A phenylalanine on one of the target's helices, set among acidic side chains, is the most distinctive residue of this binding site. The target is a response regulatory domain-containing protein from Hyphomicrobium, possibly shown as a single domain, and the binder is a 65-residue miniprotein. Every structure here is computed, so each effect on binding is a prediction rather than a measurement.

Target sequence: MFDGNRATVLVVDDEIFVRMDLVDALAAAGYTTREAGCAAEAIEVLEQQADIAVLFTDIQMPGSMDGLALAHYVREMWPPIAIVISSGNCSPAVDDLPSGAQFLAKPYSREDFSRTLELVESRIATC

Starting binder: SPIKIIKKMKVKFKGENWIAGKVDDNRLLLVRGNRVLLALKGEKEPIEIMSDRLIERIKKEIEKQ

Structure prediction before any mutation:
Amino acid sequence: MFDGNRATVLVVDDEIFVRMDLVDALAAAGYTTREAGCAAEAIEVLEQQADIAVLFTDIQMPGSMDGLALAHYVREMWPPIAIVISSGNCSPAVDDLPSGAQFLAKPYSREDFSRTLELVESRIATC
Amino acid sequence: SPIKIIKKMKVKFKGENWIAGKVDDNRLLLVRGNRVLLALKGEKEPIEIMSDRLIERIKKEIEKQ
């Protein structure tokens, strides 16, 4: 476990500094990461990469599909993928989240981030 | 380094003294001690950077200015 890669996380956020921060934090925790700046790019990555176990997406992104819509699409098309939705401006209603998704409000602490990852790991392990 | 600071200034933010580094017209980085905030144009609240590695990179880039 400690000597190998943890799950691969797809990080989706249009803000470069937030994306870099999240990638650095995940790498420090031992995860492999892939990145996308928008939903369309994220779907391209998912179609090309079979090793993605976690989607970590910001909710507000420019383009025809936002992060909530992306999360619903991923739940439908890749059911095993664990989903974390992050938002800084508003919280979606619980009923609006795809089944089993974790929500992480910005700004989040290192503790909130770590707890969310533990929940995600627990979900992957019980499948 | 992909982080480029074009201007540095001393600012007061929420009653505290911060060093601000302007990245572009939309992004301002605020540094106080080991805390780094990202202020985005049009956003009400700044985002706190949590990665120690990124915090150190930002502090070094601001110090270069």

That phenylalanine is the target's Phe17. At the start, the binder surrounds it with Ile3, Val23, Arg27, Leu29, Leu38 and Ile58, while a binder loop carrying Met50 runs past the target's Asp21. Each trial makes one substitution in the current lead, the best design so far.

## Trial 1: E48R

Problem: What is your call on E48R: keep, cut or indifferent?

Solution: Cut; predicted binding worsens. The binder's Glu48 sits in a loop and only grazes the target's Asp21. A positive charge near an aspartate looks attractive, but arginine also only grazes it and forms no salt bridge. The contacts do not explain the loss.

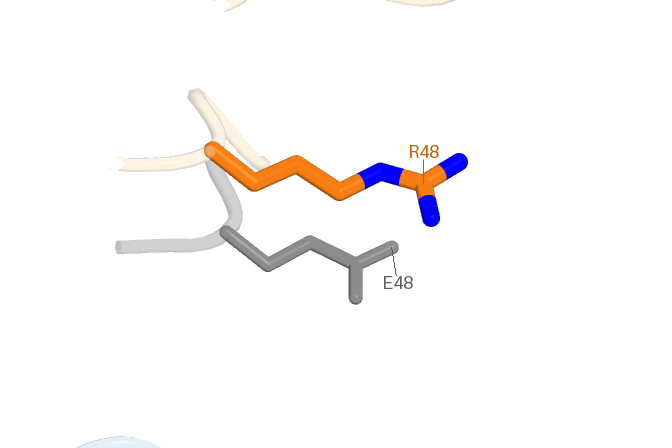
E48R, with no target residue close enough to draw; close-ups show the old side chain in gray, the new in orange and target residues in blue. These views use one predicted model apiece and draw its polar contacts as dashes; only those that persist from model to model count as bonds in the text.

## Trial 2: L29S

Problem: The L29S variant and the current lead bind about equally in the model. True or false?

Solution: False; the variant is predicted to bind far worse. Leu29, on the binder's third strand, rests against the target's Phe17, whereas serine makes no lasting contact. Other contacts shift too, and the salt bridge from binder Asp52 to target Arg110 disappears. A small polar side chain probably leaves the ring poorly covered.

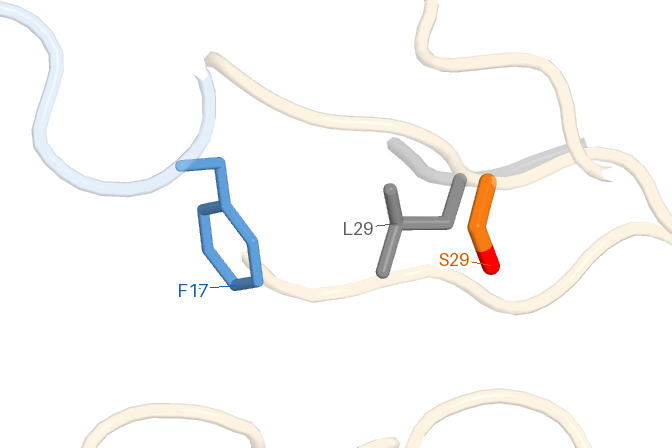
L29S beside the target's Phe17.

## Trial 3: I3L

Problem: Is I3L likely to strengthen binding?

Solution: No, it is predicted to weaken it greatly. The binder's Ile3, in a loop near the N-terminus, touches the target's Phe17 and Met20. With leucine, the model cannot place the binder reliably. The two side chains are equal in size but branch differently, so shape may matter here.

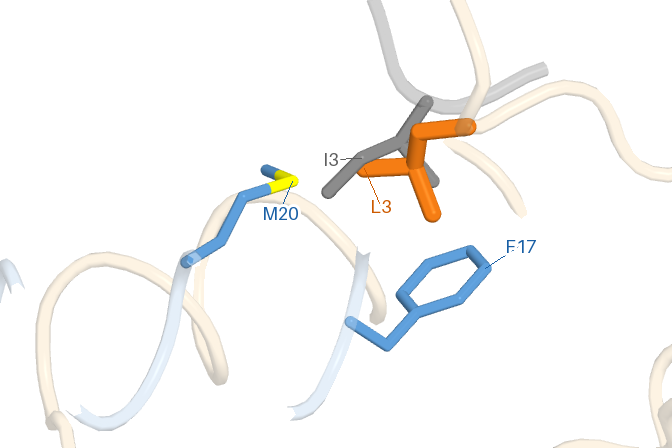
I3L with the target's Phe17 and Met20.

## Trial 4: E43Y

Problem: What is the predicted binding outcome of E43Y?

Solution: No meaningful shift. The binder's Glu43, a loop residue, just brushes the target's Asn89. Tyrosine lies more fully against Asn89, but binder Ile47 loses touch with target Val18. The gain and loss may offset each other.

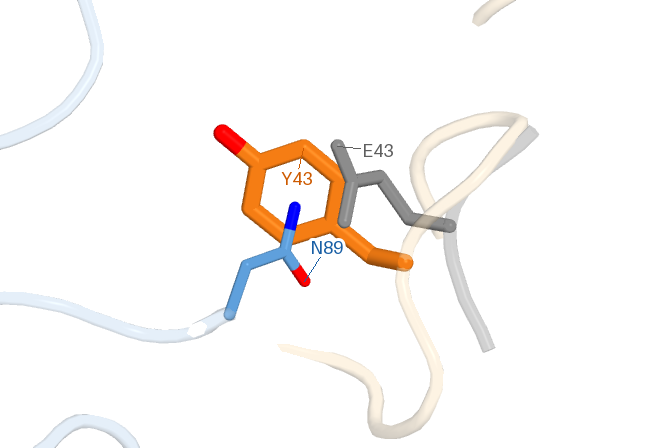
E43Y near the target's Asn89.

## Trial 5: E43L

Problem: Suppose E43L were introduced into the binder. What would happen to its predicted binding?

Solution: Probably little change. Leucine trades the faint contact with the target's Asn89 for one with neighbouring Gly88. Glutamate's charge seems dispensable, and a nonpolar touch on this target loop appears to add little.

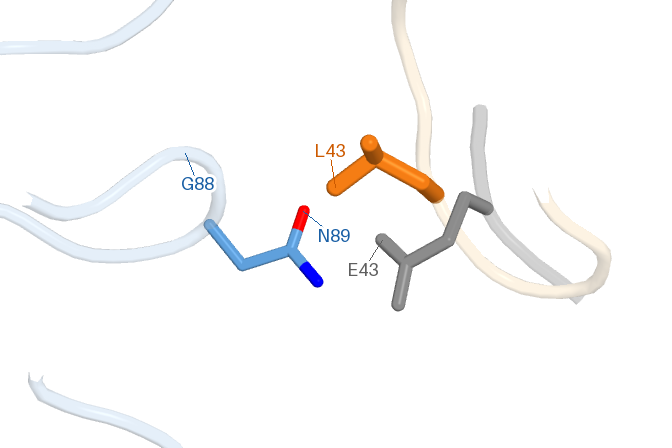
E43L with the target's Gly88 and Asn89.

## Trial 6: E43D

Problem: Is the E43D variant a weaker or stronger partner for the target?

Solution: Much weaker, the model suggests. Aspartate gains a hydrogen bond to the target's Asn89, but binder Ile3 leaves target Met20 and binder Ile58 leaves target Phe17. The charge is unchanged, so the shorter reach may be shifting the binder, though that is uncertain.

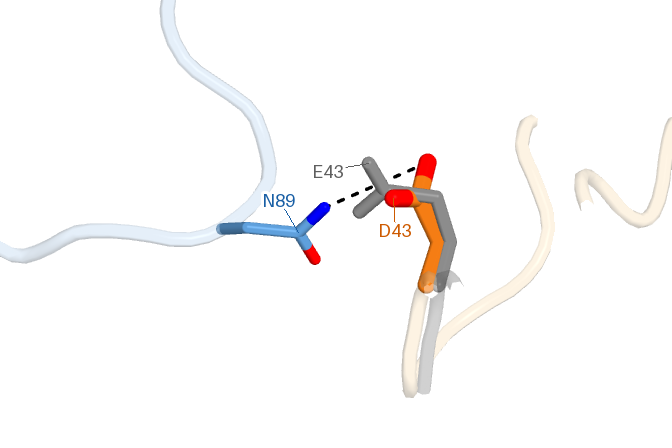
E43D near the target's Asn89.

## Trial 7: M50F

Problem: How would you call M50F: keep, cut or indifferent?

Solution: Cut; predicted binding worsens sharply. The binder's Met50 hydrogen-bonds through its backbone to the target's Asp21 and Arg110, and nestles against Ala25, Tyr108 and Phe113. Phenylalanine yields no dependable model of the complex. Perhaps this particular ring cannot follow the contours that flexible methionine does.

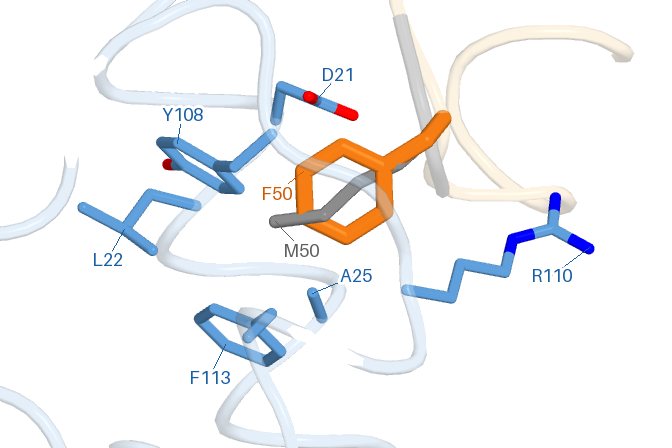
M50F with target residues including Asp21, Ala25, Tyr108, Arg110 and Phe113.

## Trial 8: L29F

Problem: L29F leaves predicted binding about where it is. True or false?

Solution: False; the variant is predicted to bind better. Like leucine, the new phenylalanine meets the target's Phe17. The binder's Leu38 and Ile58 lose contact with that ring, and Ile3 with target Met20, yet the design still gains. A broad aromatic face probably covers Phe17 better, consistent with serine's poor showing. L29F is carried forward into the current lead.

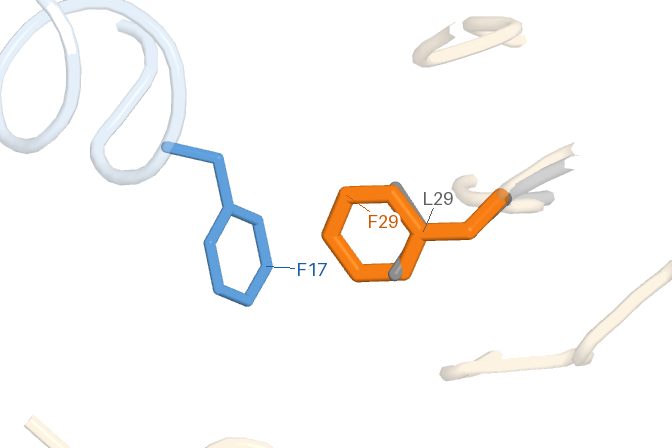
L29F beside the target's Phe17.

## Trial 9: L38H

Problem: Would you expect L38H to strengthen binding?

Solution: No, predicted binding falls steeply. Leu38, on the binder's fourth strand, lies against the target's Glu15. Histidine keeps that contact and also reaches Phe17, so lost contacts are not the explanation. A polar ring may be costly to bury among these nonpolar side chains.

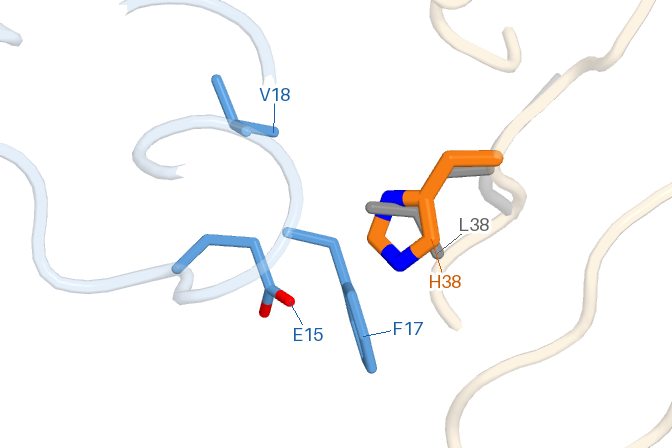
L38H with the target's Glu15, Phe17 and Val18.

## Trial 10: R27Q

Problem: What binding outcome does the model give for R27Q?

Solution: A reduction. Arg27, on the binder's third strand, lies along the target's Phe17 and Glu15 and forms a salt bridge with the latter. Neutral glutamine retains only the Phe17 contact. Losing the charge pair is the likely cost.

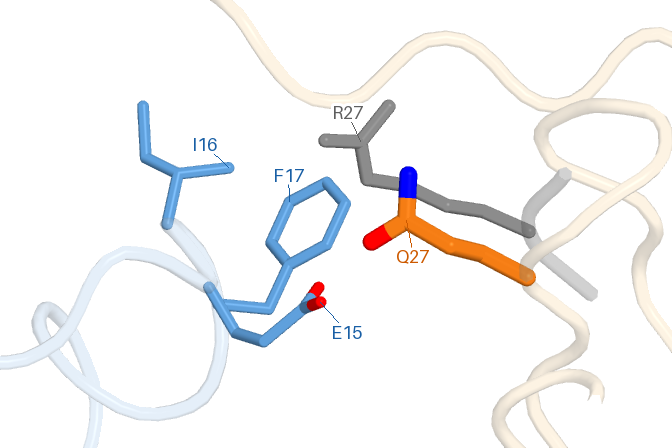
R27Q with the target's Glu15, Ile16 and Phe17.

## Trial 11: M50Y

Problem: Suppose the binder carried M50Y. What would happen to its predicted binding?

Solution: It would probably weaken. Tyrosine preserves the backbone hydrogen bond to the target's Asp21, but loses the one to Arg110 and methionine's fit against Asp21, Ala25, Tyr108 and Phe113. The loop appears to stay attached while the side chain misses the nonpolar patch.

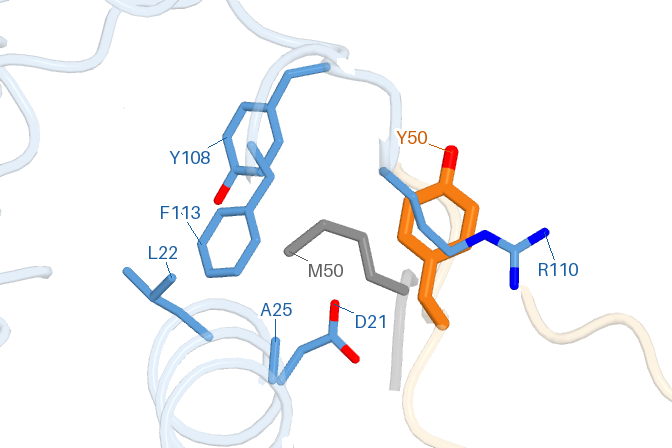
M50Y with target residues including Asp21, Ala25, Tyr108, Arg110 and Phe113.

## Trial 12: R27E

Problem: Does R27E make the binder a weaker or stronger partner?

Solution: Weaker, according to the prediction. Glutamate still touches the target's Phe17, but puts a negative charge close to Glu15 where arginine made a salt bridge. Since neutral glutamine also loses ground, the missing attraction may matter more than the added repulsion.

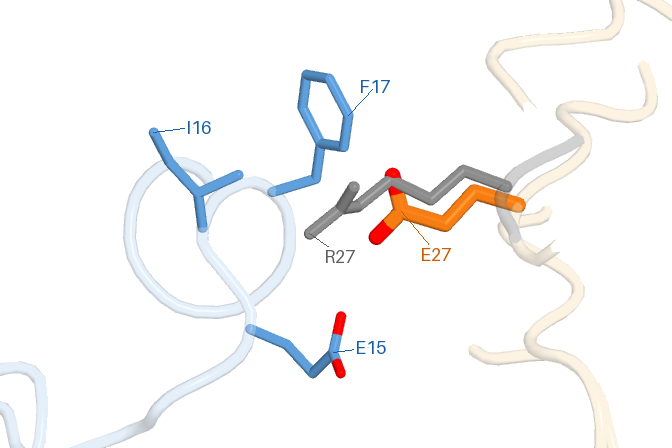
R27E with the target's Glu15, Ile16 and Phe17.

## Trial 13: M50A

Problem: What is your verdict on M50A: keep, cut or indifferent?

Solution: Cut; predicted binding is far worse, and the binder's placement becomes uncertain. Alanine has the backbone atoms for methionine's hydrogen bonds, but its methyl group is presumably too short to span the target's Ala25, Tyr108 and Phe113. The backbone alone seems unable to anchor this loop.

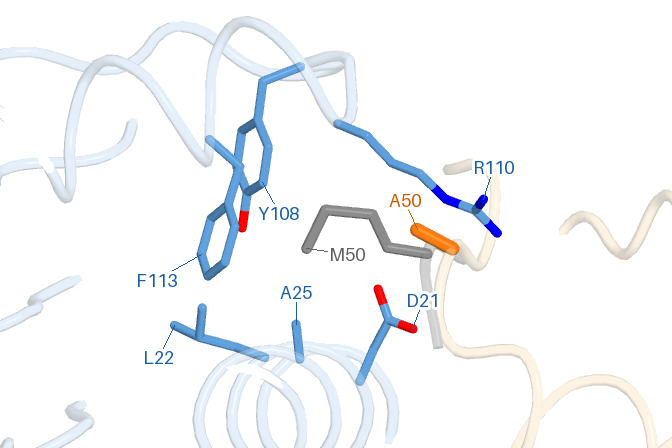
M50A with target residues including Asp21, Ala25, Tyr108, Arg110 and Phe113.

## Trial 14: R53Q

Problem: The R53Q variant and the current lead are about equal in predicted binding. True or false?

Solution: False; the variant is predicted to bind much worse. Arg53, in the binder's helix, only skims the target's Asp24, and glutamine has no persistent partner. So faint a contact hardly explains the drop, although arginine may supply longer-range attraction to this acidic surface.

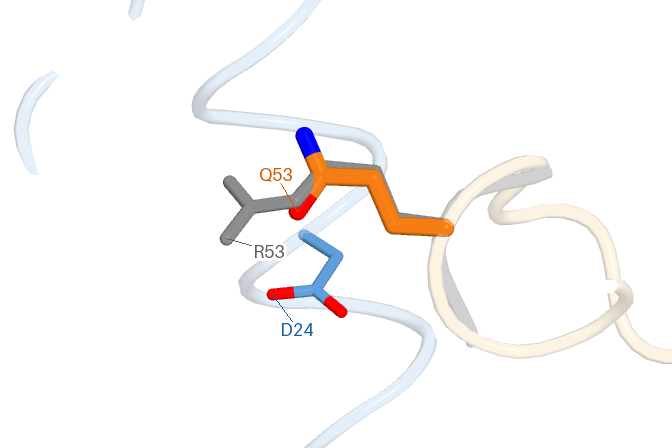
R53Q near the target's Asp24.

## Trial 15: M50W

Problem: Is M50W likely to strengthen binding?

Solution: Yes, the model predicts so. Tryptophan keeps the backbone hydrogen bond to the target's Asp21 and spreads across Tyr108, Ser109, Arg110 and Phe113. It gives up methionine's close fit to Asp21 and Ala25 and the hydrogen bond to Arg110, while binder Asp52 loses its salt bridge.

Phenylalanine and tyrosine both fare worse than methionine, so the benefit probably comes from the reach and shape of the fused rings rather than aromatic character alone. M50W joins L29F in the current lead.

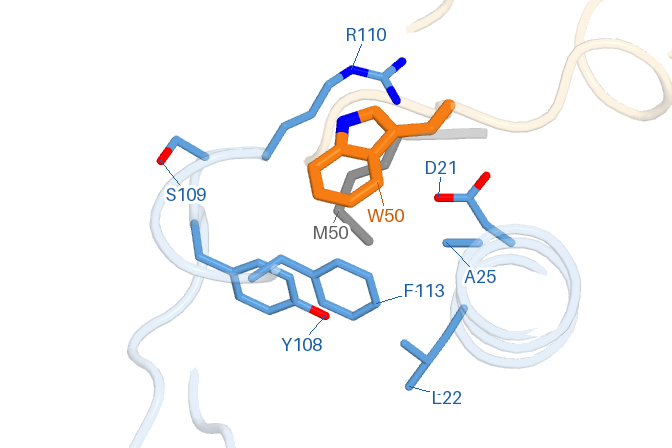
M50W with target residues including Asp21, Tyr108, Ser109, Arg110 and Phe113.

## Trial 16: E43Q

Problem: What is the computed binding outcome of E43Q?

Solution: No appreciable shift. In the current lead, the binder's Glu43 now hydrogen-bonds to the target's Asn89. Glutamine exchanges that bond for contact with Gly88, again suggesting that the negative charge contributes little.

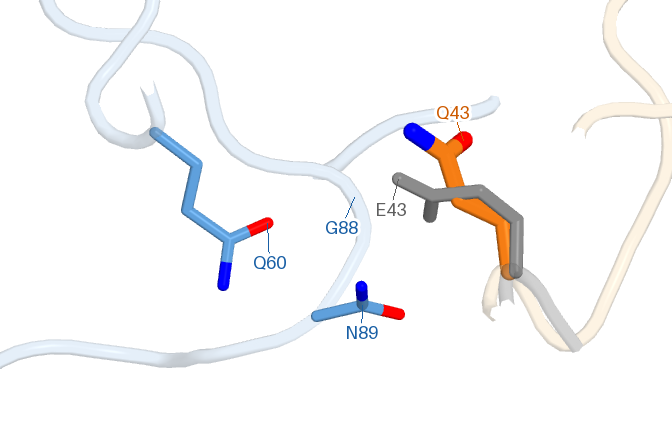
E43Q with the target's Gln60, Gly88 and Asn89.

## Trial 17: L40A

Problem: Suppose L40A were introduced. How would predicted binding respond?

Solution: It would probably weaken greatly. Leu40, on the binder's fourth strand, leans on the target's Glu15, and with alanine no convincing arrangement of the complex emerges. Leucine's bulk may support the interface, the binder's own fold, or both.

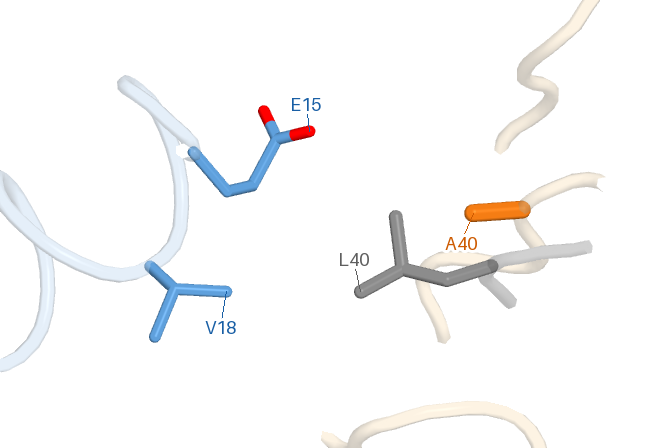
L40A with the target's Glu15 and Val18.

## Trial 18: E43Y

Problem: With Phe29 and Trp50 in the binder, is the E43Y variant a weaker or stronger partner?

Solution: Stronger, by prediction. In place of glutamate's hydrogen bond to the target's Asn89, tyrosine lies against Gly88 and Lys106 and hydrogen-bonds to the lysine. Binder Lys44 gains a backbone-to-backbone hydrogen bond with target Gly88 and contact with Asn89, and binder Ile47 meets target Val18.

The same substitution is neutral in trial 4, so the intervening changes may position this loop to let tyrosine reach Lys106. E43Y is carried forward.

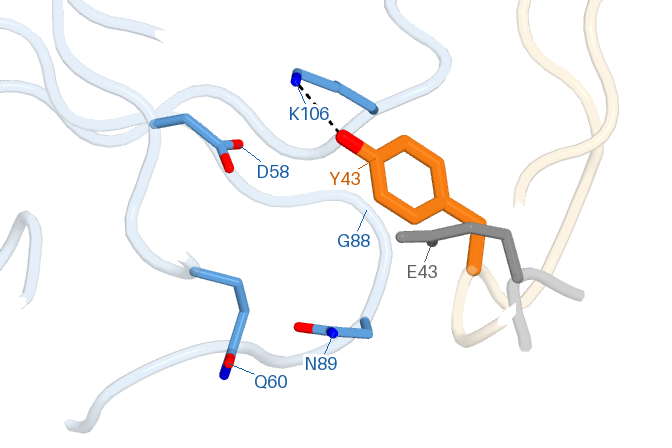
E43Y with the target's Asp58, Gln60, Gly88, Asn89 and Lys106.

## The resulting design

The best design overall is L29F+E43Y+M50W. It is predicted to bind far better than the starting binder, and its interface is modelled with confidence.

Final binder: SPIKIIKKMKVKFKGENWIAGKVDDNRLFLVRGNRVLLALKGYKEPIEIWSDRLIERIKKEIEKQ

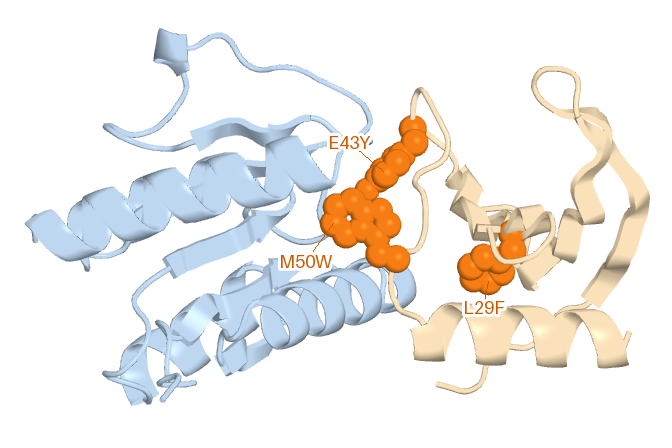
The whole final complex, with the target pale blue, the binder pale orange and the side chains that differ from the start as orange spheres.

## What this target wants from a binder

Around the target's Phe17 and Glu15, the predictions favor phenylalanine at binder position 29, isoleucine at 3 and leucines at 38 and 40. They disfavor shrinking position 29 or 40, histidine at 38, and even leucine at 3.

Over the target's Tyr108 and Phe113, they favor tryptophan at binder position 50, with its backbone bonded to target Asp21. Methionine comes next, while alanine, phenylalanine and tyrosine are best avoided.

They favor arginine at binder positions 27 and 53, which in the final model form salt bridges with the target's Glu15 and Asp24, respectively. Removing either charge is predicted to cost binding, but positive charge is no general remedy, as E48R shows.

Binder position 43 tolerates several side chains, though not aspartate. With Phe29 and Trp50 present, the predictions favor a tyrosine there that reaches the target's Lys106.